Side-chain swaps in a nanobody against a Fido domain-containing protein

The target is a Fido domain-containing protein from Methanomicrobiales: MQDLTVEELVALHAGIIARDGGDNRIISEANLHQLVFHANRIGDPVSRAALALFSLVAYPAFREGNERAALALATRILANEGYAIPDTDAADFGRLAEGVLAFSVEPEDIREWLTAHAKKEQ

The starting nanobody, numbered sequentially along its chain, is: QVQLVESGGGLVQAGGSLRLSCAASGFTSSDYLMAWFRRAPGKEREFVAAINWDNGRTFYTDSVKGRFTISRDHAKNTVSLQMNSLRPEDTAVYYCATFDEEEFSLYWGQGTRVTVSA

This is the structural model for those sequences.
Amino acid sequence: MQDLTVEELVALHAGIIARDGGDNRIISEANLHQLVFHANRIGDPVSRAALALFSLVAYPAFREGNERAALALATRILANEGYAIPDTDAADFGRLAEGVLAFSVEPEDIREWLTAHAKKEQ
Amino acid sequence: QVQLVESGGGLVQAGGSLRLSCAASGFTSSDYLMAWFRRAPGKEREFVAAINWDNGRTFYTDSVKGRFTISRDHAKNTVSLQMNSLRPEDTAVYYCATFDEEEFSLYWGQGTRVTVSA
């Protein structure tokens, strides 16, 4: 499983903002480095995706778009290992990020949800 | 495979201008970002500017806003960075990069050196 880089996170976020609009300012490079450091130590893709999602929402690195970037990042980590979240689950997946902001969702909750809902792709 | 070749670097006095160019080939997906990063001596690479290849929307780090302009040319498969009002702090190796969001892959050029003398 390939390591994440800070440059990839910045590019992912920039691509989201280019598509959807908003402010692309980085407000915490330290949060990006912490995310990458901790995520790259996790070998299990579901656990890595859960930590990455949680970390970017709870410890934002950008002025805007942290939630969208977090969801996109988790999706990419899973897809690189052959998993997809079905379209019928997309709204519930999005609500995990809201739950992190509300202090009602923790990394293990995300991991359990992803374990139940991410499906092997062809 | 994506290949990126930068050109246009050089030595310029503070207040001067340079235009960097990046020739790109081997693209396999749409909806990707073309970007410039730079690495000053002894520092990590940092984001400078980006452009969405399809819709042309541009983004800049705060320190270059109003001085640098990124643009693209679909016919030539190039992205350019016009750098005006250059400062010694802009001295760095400038890297062209492209991000394929579907593959979650960054592809890098070799870099082109820009030196801004006081």

However plausible they seem, all structures and binding effects here are computed, not measured.

Q: Is predicted binding enhanced by S105V, a swap in the nanobody's CDR3 loop?

A: No, it is essentially unaltered. Serine has no lasting contact with the target, and valine only grazes the target's E8, so the extra hydrophobic surface probably has little to rest against. The starting design remains the reference, the best design so far against which each variant is judged.

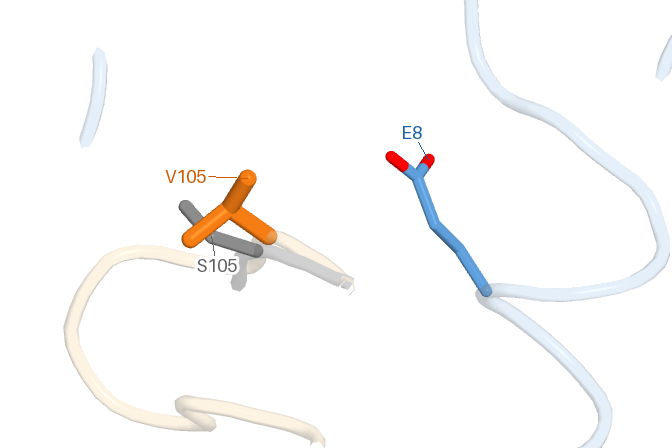
S105V beside target E8, with the old side chain in gray, the new one in orange and the target in blue. Dashes in these pictures mark polar contacts in a single prediction; only those that persist from model to model count as bonds in the text.

Q: Does F104V, also in CDR3, improve predicted binding, or is it a liability?

A: It's a liability. The phenylalanine lies against the target's L4, E8, L12, L73 and R76, a leucine-rich patch with charged neighbors. With valine, the nanobody has no reliably predicted placement. A likely reason is that so short a side chain cannot span the surface the ring covers.

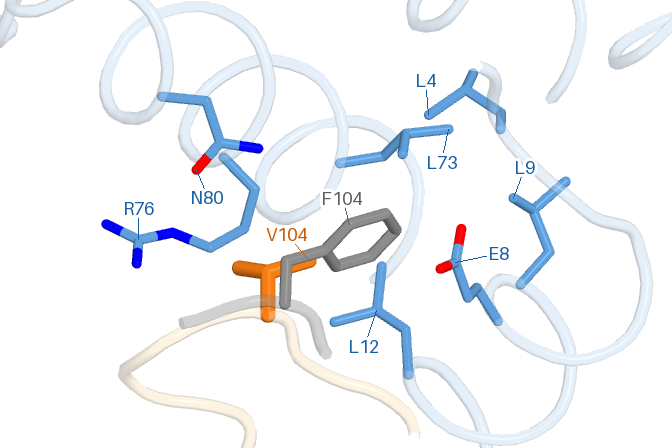
F104V laid onto the reference pose, with target residues including L4, L12, L73 and R76.

Q: What is the predicted binding consequence of F99Y in CDR3?

A: Decline. The binder's F99 rests on the target's A11 and L12, both nonpolar. Tyrosine adds a hydroxyl that neither side chain can hydrogen-bond to, which may be the cost, although the variant's pose is too uncertain to show it.

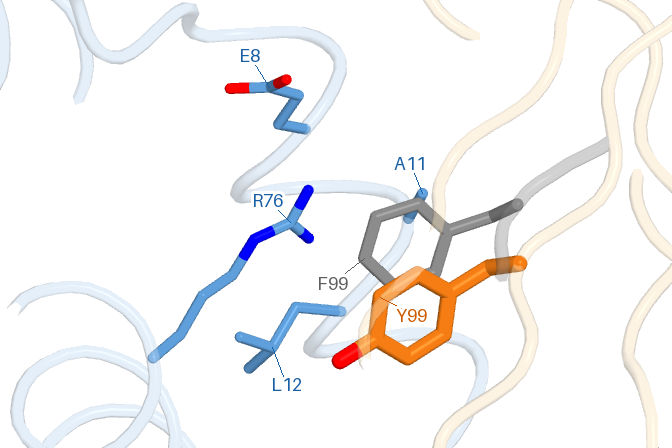
F99Y with target E8, A11, L12 and R76.

Q: Is binding expected to be enhanced by L33I in CDR1?

A: No, diminished. Leucine sits against A11 and A14 on a target helix, while the isoleucine variant yields no dependable pose. The two side chains are equal in size, but isoleucine branches closer to the backbone, so shape seems to matter against these small alanines.

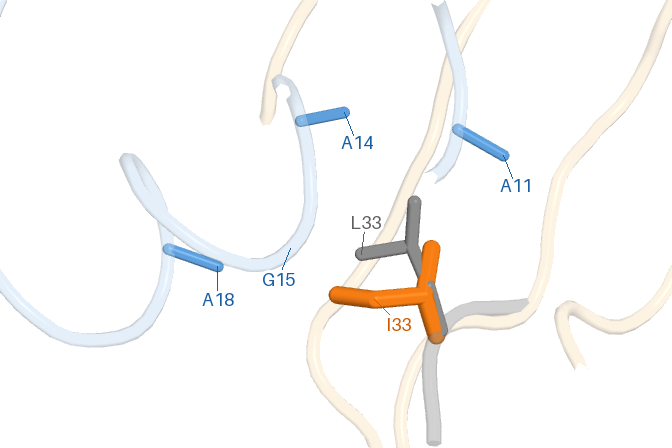
L33I overlaid on the reference pose, with target A11, A14, G15 and A18.

Q: Does T58A in CDR2 help modelled binding, or hurt it?

A: It helps greatly. Neither threonine nor alanine keeps up any contact with the target, so direct contacts do not explain the gain. An effect on how the loop sits is possible, but that is conjecture. T58A is carried forward, and this variant becomes the reference.

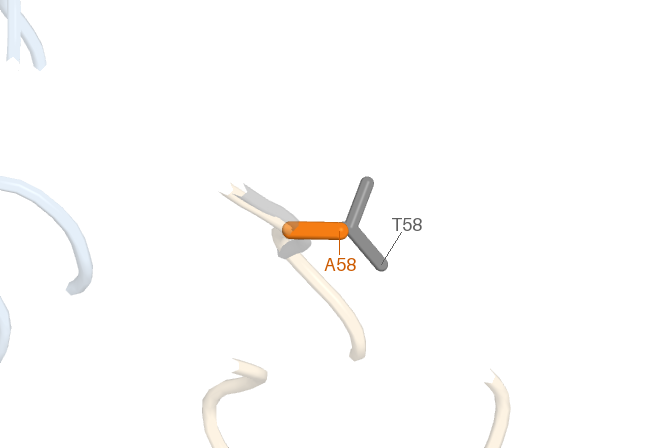
T58A, with no target residue near enough to be drawn.

Q: In a word or two, what does R57Y in CDR2 do to predicted binding?

A: Steep decline. In the reference, arginine leans on the target's A18 and hydrogen-bonds to its backbone. Tyrosine touches the target's I17 and A18 and bonds to the backbone of G22 instead. Arginine may suit this spot because the end of a helix exposes backbone carbonyls, which welcome a positively charged donor.

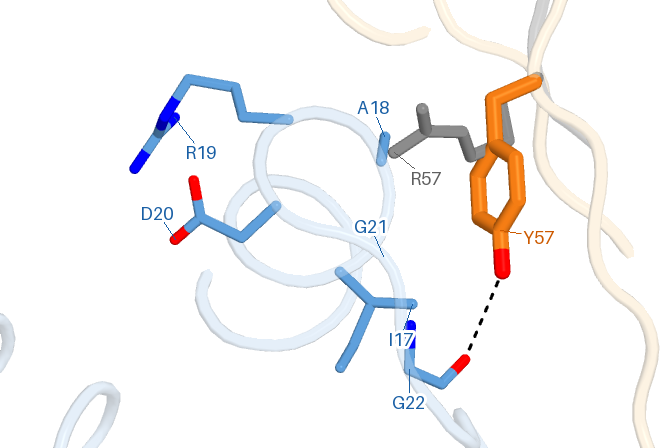
R57Y with the target stretch from I17 to G22.

Q: Does the CDR3 swap L106I enhance computed binding?

A: No, it greatly diminishes it. Leucine reaches the target's E7, E8 and A11, whereas isoleucine keeps the glutamates and lets go of A11. The binder's L33 also loses touch with the target's G15. Moving the branch point appears to disturb how the nanobody seats along the helix.

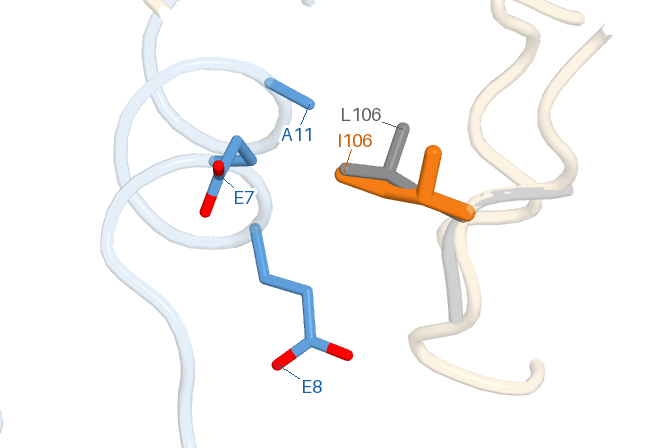
L106I with target E7, E8 and A11.

Q: With T58A in place, is F99Y a predicted improvement or a liability?

A: It's a serious liability. Tyrosine meets the target's A11 and L12 as phenylalanine does, but the binder's E101 no longer rests on L12. The hydroxyl is unfavorable with or without T58A, plausibly because it is awkward to accommodate on this nonpolar surface and unsettles the packing nearby.

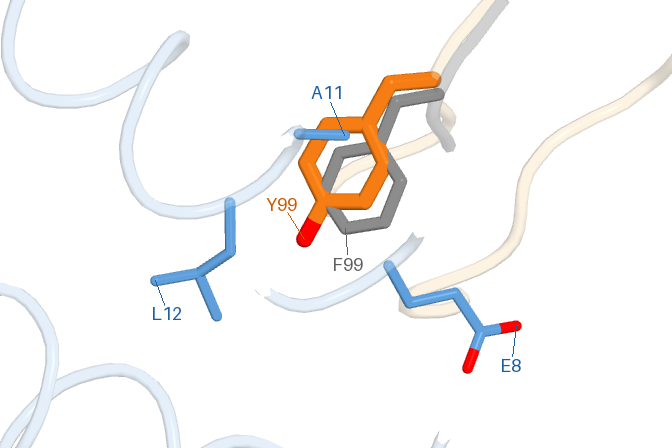
F99Y with target E8, A11 and L12.

Q: Briefly, what is the expected binding consequence of N55R in CDR2?

A: A large decline. Asparagine hydrogen-bonds to the backbone of the target's A18, and the arginine variant cannot be placed with any certainty. One possible cause is the arrival of a long, positive side chain near the target's R19 and the binder's own R57.

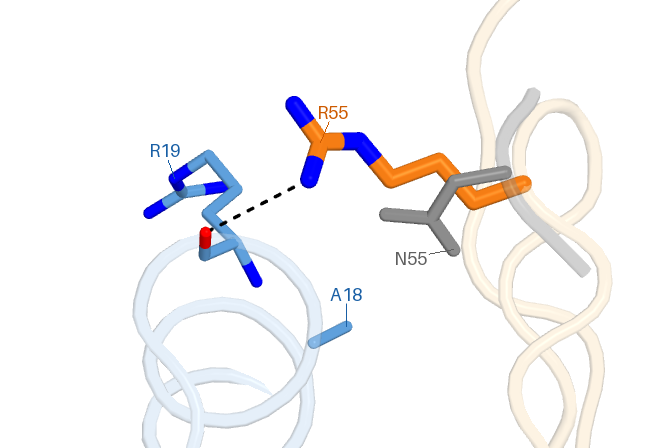
N55R with target A18 and R19.

Q: Is modelled binding enhanced by N52M in CDR2?

A: No, diminished. Methionine touches the target's A18 just as asparagine does, but contacts vanish elsewhere. Binder L33 leaves target G15, binder L106 leaves target A11, and binder N55 loses its hydrogen bond to the A18 backbone. The longer side chain may keep its own contact while nudging the rest of the nanobody out of position.

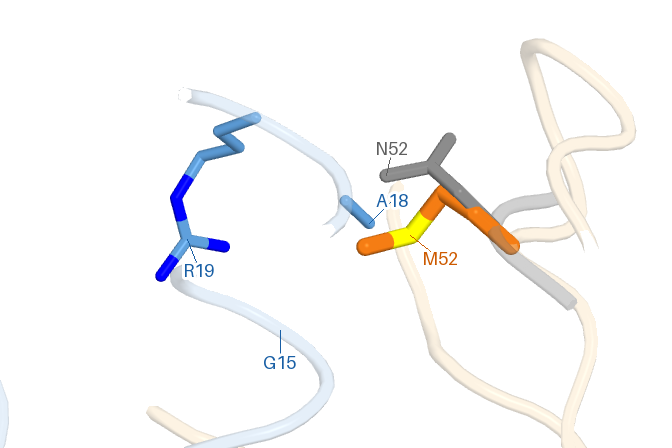
N52M with target G15, A18 and R19.

Q: Does F104E in CDR3 improve computed binding, or is it a liability?

A: It's a severe liability, and no trustworthy pose emerges. Glutamate could in principle pair with the target's R76, but it would also bring a charge to the target's L4, L12 and L73, close to the like-charged E8. The patch seems to call for nonpolar cover more than for a salt bridge.

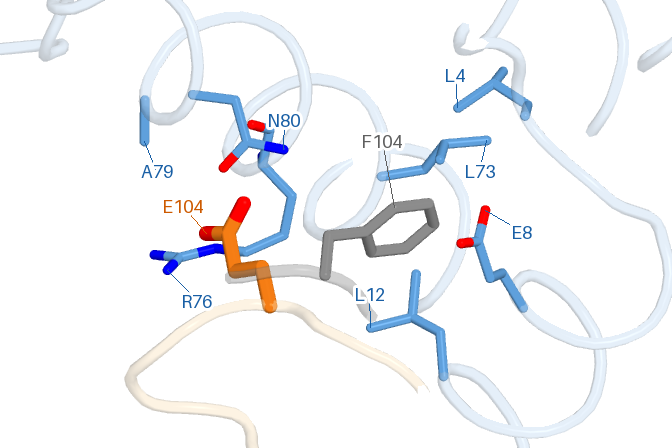
F104E laid onto the reference pose, with target residues including L4, E8, L12, L73 and R76.

Q: In a word or two, how does F59L in CDR2 affect predicted binding?

A: Large improvement. Leucine keeps the ring's contacts with the target's I17, A18 and N24 and adds A14, which suggests that a smaller aliphatic group fits this part of the helix more closely. Elsewhere, the binder's E46 is no longer near the like-charged E29 of the target, which may help, and binder D62 stops packing against target R25 while retaining their salt bridge. F59L joins T58A in the reference.

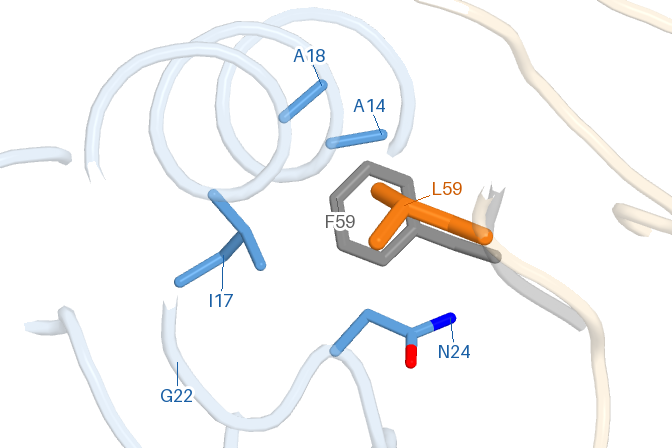
F59L with target A14, I17, A18, G22 and N24.

Q: Is binding predicted to be enhanced by F104Q in CDR3?

A: No, diminished. Glutamine lies against the target's R76 and makes a backbone hydrogen bond with it, but gives up the target's L4, E8, L12 and L73. Binder E101 also comes off target L12, and binder E102 loses its backbone hydrogen bond to R76. Even without a charge, a polar side chain appears to be a poor match for the leucines.

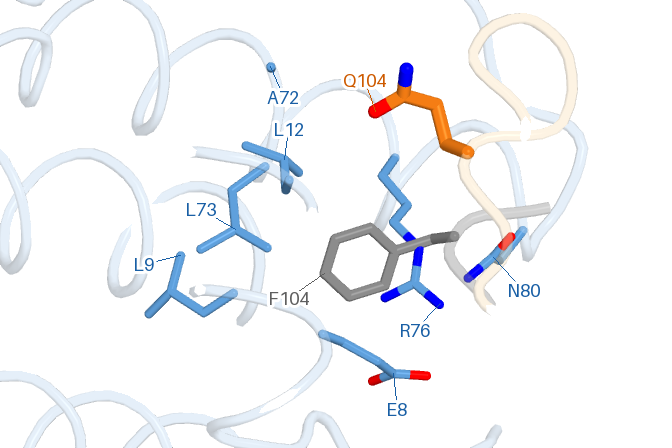
F104Q with target residues including E8, L12, L73 and R76.

Q: Does Y32F in CDR1 improve modelled binding, or is it a liability?

A: Neither; it's neutral. The ring makes no persistent contact with the target with or without its hydroxyl, so there is presumably little to gain or lose. The reference keeps Y32.

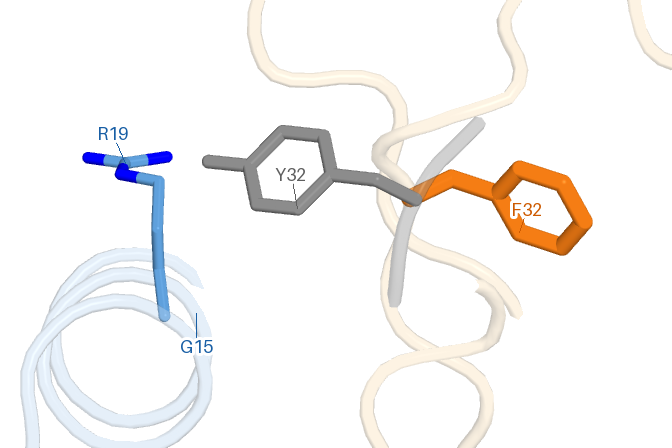
Y32F with target G15 and R19.

Q: In brief, what is the computed binding consequence of L59H in CDR2?

A: A sharp decline. Leucine covers the target's A14, I17, A18 and N24, while the histidine variant has no convincing pose. That surface is mostly nonpolar, and a rigid, polar ring probably suits it in neither shape nor chemistry.

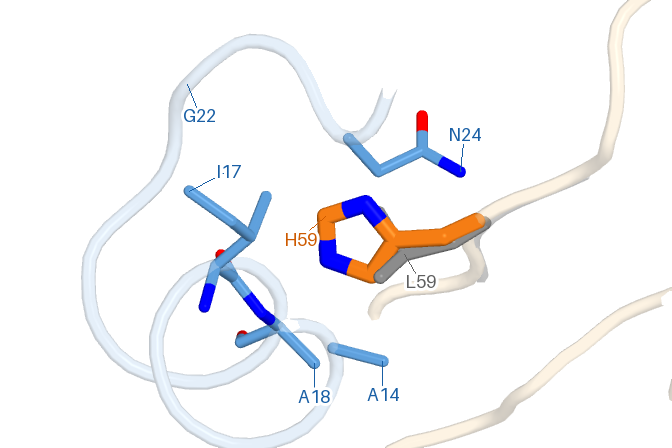
L59H overlaid on the reference pose, with target A14, I17, A18, G22 and N24.

Q: Is predicted binding enhanced by F104R in CDR3?

A: No, it is greatly diminished. Arginine lies along the target's R76 and A79 and abandons L4, E8, L12 and L73. As with glutamine, binder E101 loses target L12 and binder E102 loses its bond to target R76. Uncovering the leucines is the likely common problem, perhaps compounded here by a positive charge beside R76.

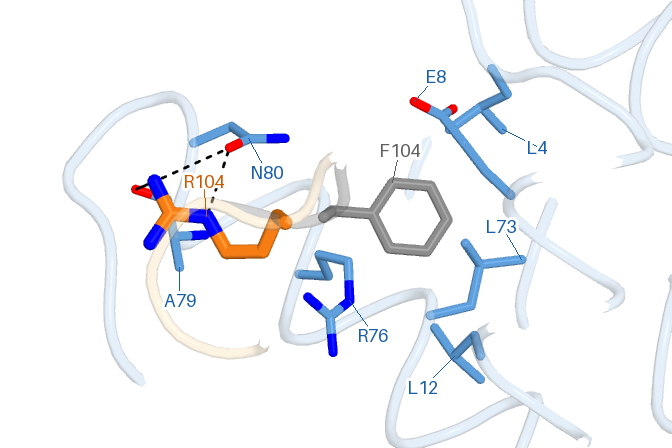
F104R with target residues including L4, L12, L73, R76 and A79.

Q: Is N55M in CDR2 expected to help binding or to hinder it?

A: Neither. The hydrogen bond to the backbone of the target's A18 goes, and methionine settles against the target's R19 instead, in what looks like an even trade. This suggests that the trouble with N55R comes from arginine itself more than from the missing bond. The reference keeps N55.

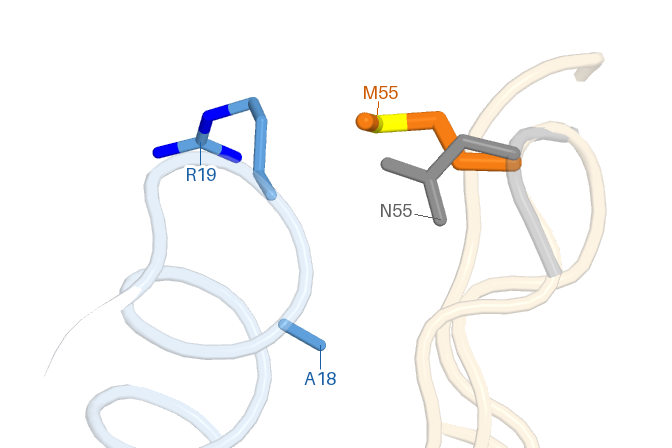
N55M with target A18 and R19.

Q: In a word or two, what is the predicted binding consequence of L59V in CDR2?

A: Essentially none. Valine reaches the same target residues as leucine, A14, I17, A18 and N24, and binder D62 regains its packing against target R25. Either compact aliphatic side chain seems to serve, and the reference keeps L59.

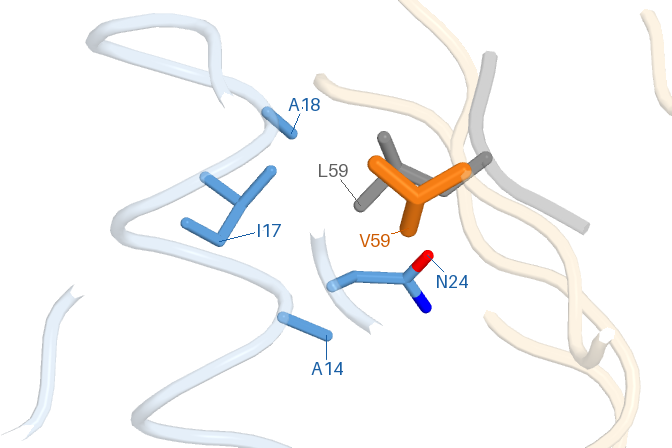
L59V with target A14, I17, A18 and N24.

The best design overall carries T58A and F59L. Its interface is modelled with confidence, and it is predicted to bind far better than the starting nanobody.

Its sequence is: QVQLVESGGGLVQAGGSLRLSCAASGFTSSDYLMAWFRRAPGKEREFVAAINWDNGRALYTDSVKGRFTISRDHAKNTVSLQMNSLRPEDTAVYYCATFDEEEFSLYWGQGTRVTVSA

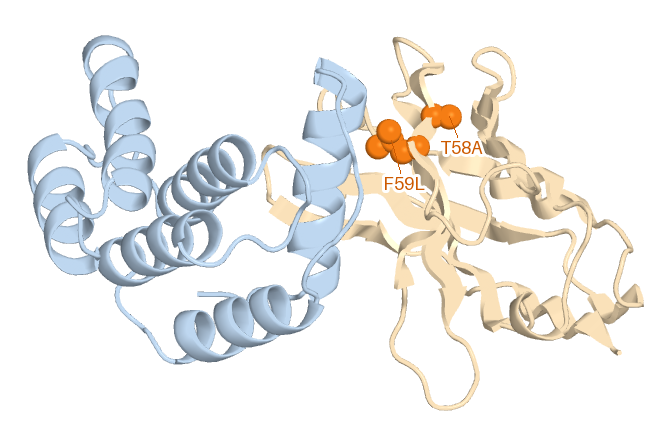
The whole final complex, with the target in pale blue, the binder in pale orange and the changed side chains, A58 and L59, as orange spheres.

The predictions favor a binder that covers the target helix from E7 to R19, and the adjoining leucine patch, with well-fitted nonpolar side chains. Binder position 104 does best with phenylalanine over the target's L4, L12 and L73, and position 99 prefers phenylalanine to tyrosine against A11 and L12. Binder positions 33 and 106 prefer leucine to isoleucine. Position 59 favors leucine or valine against the target's A14, I17 and A18, and position 58 favors alanine over threonine despite making no lasting contact.

Around this core, the predictions favor the binder's R57 for bonding to the target backbone at A18 and R19, a compact N52, and either asparagine or methionine at 55. The final model also has salt bridges from binder R45, D62 and E101 to target E7, R25 and R19 respectively, and the framework aromatics F37, F47 and W108 lie along the helix, though no swap tests these residues.

What the predictions discourage in the binder is a small, polar or charged side chain at 104, a hydroxyl on the ring at 99, a ring at 59 or tyrosine at 57, methionine at 52, and arginine at 55. Even a swap as mild as leucine to isoleucine is best avoided where positions 33 and 106 meet the helix.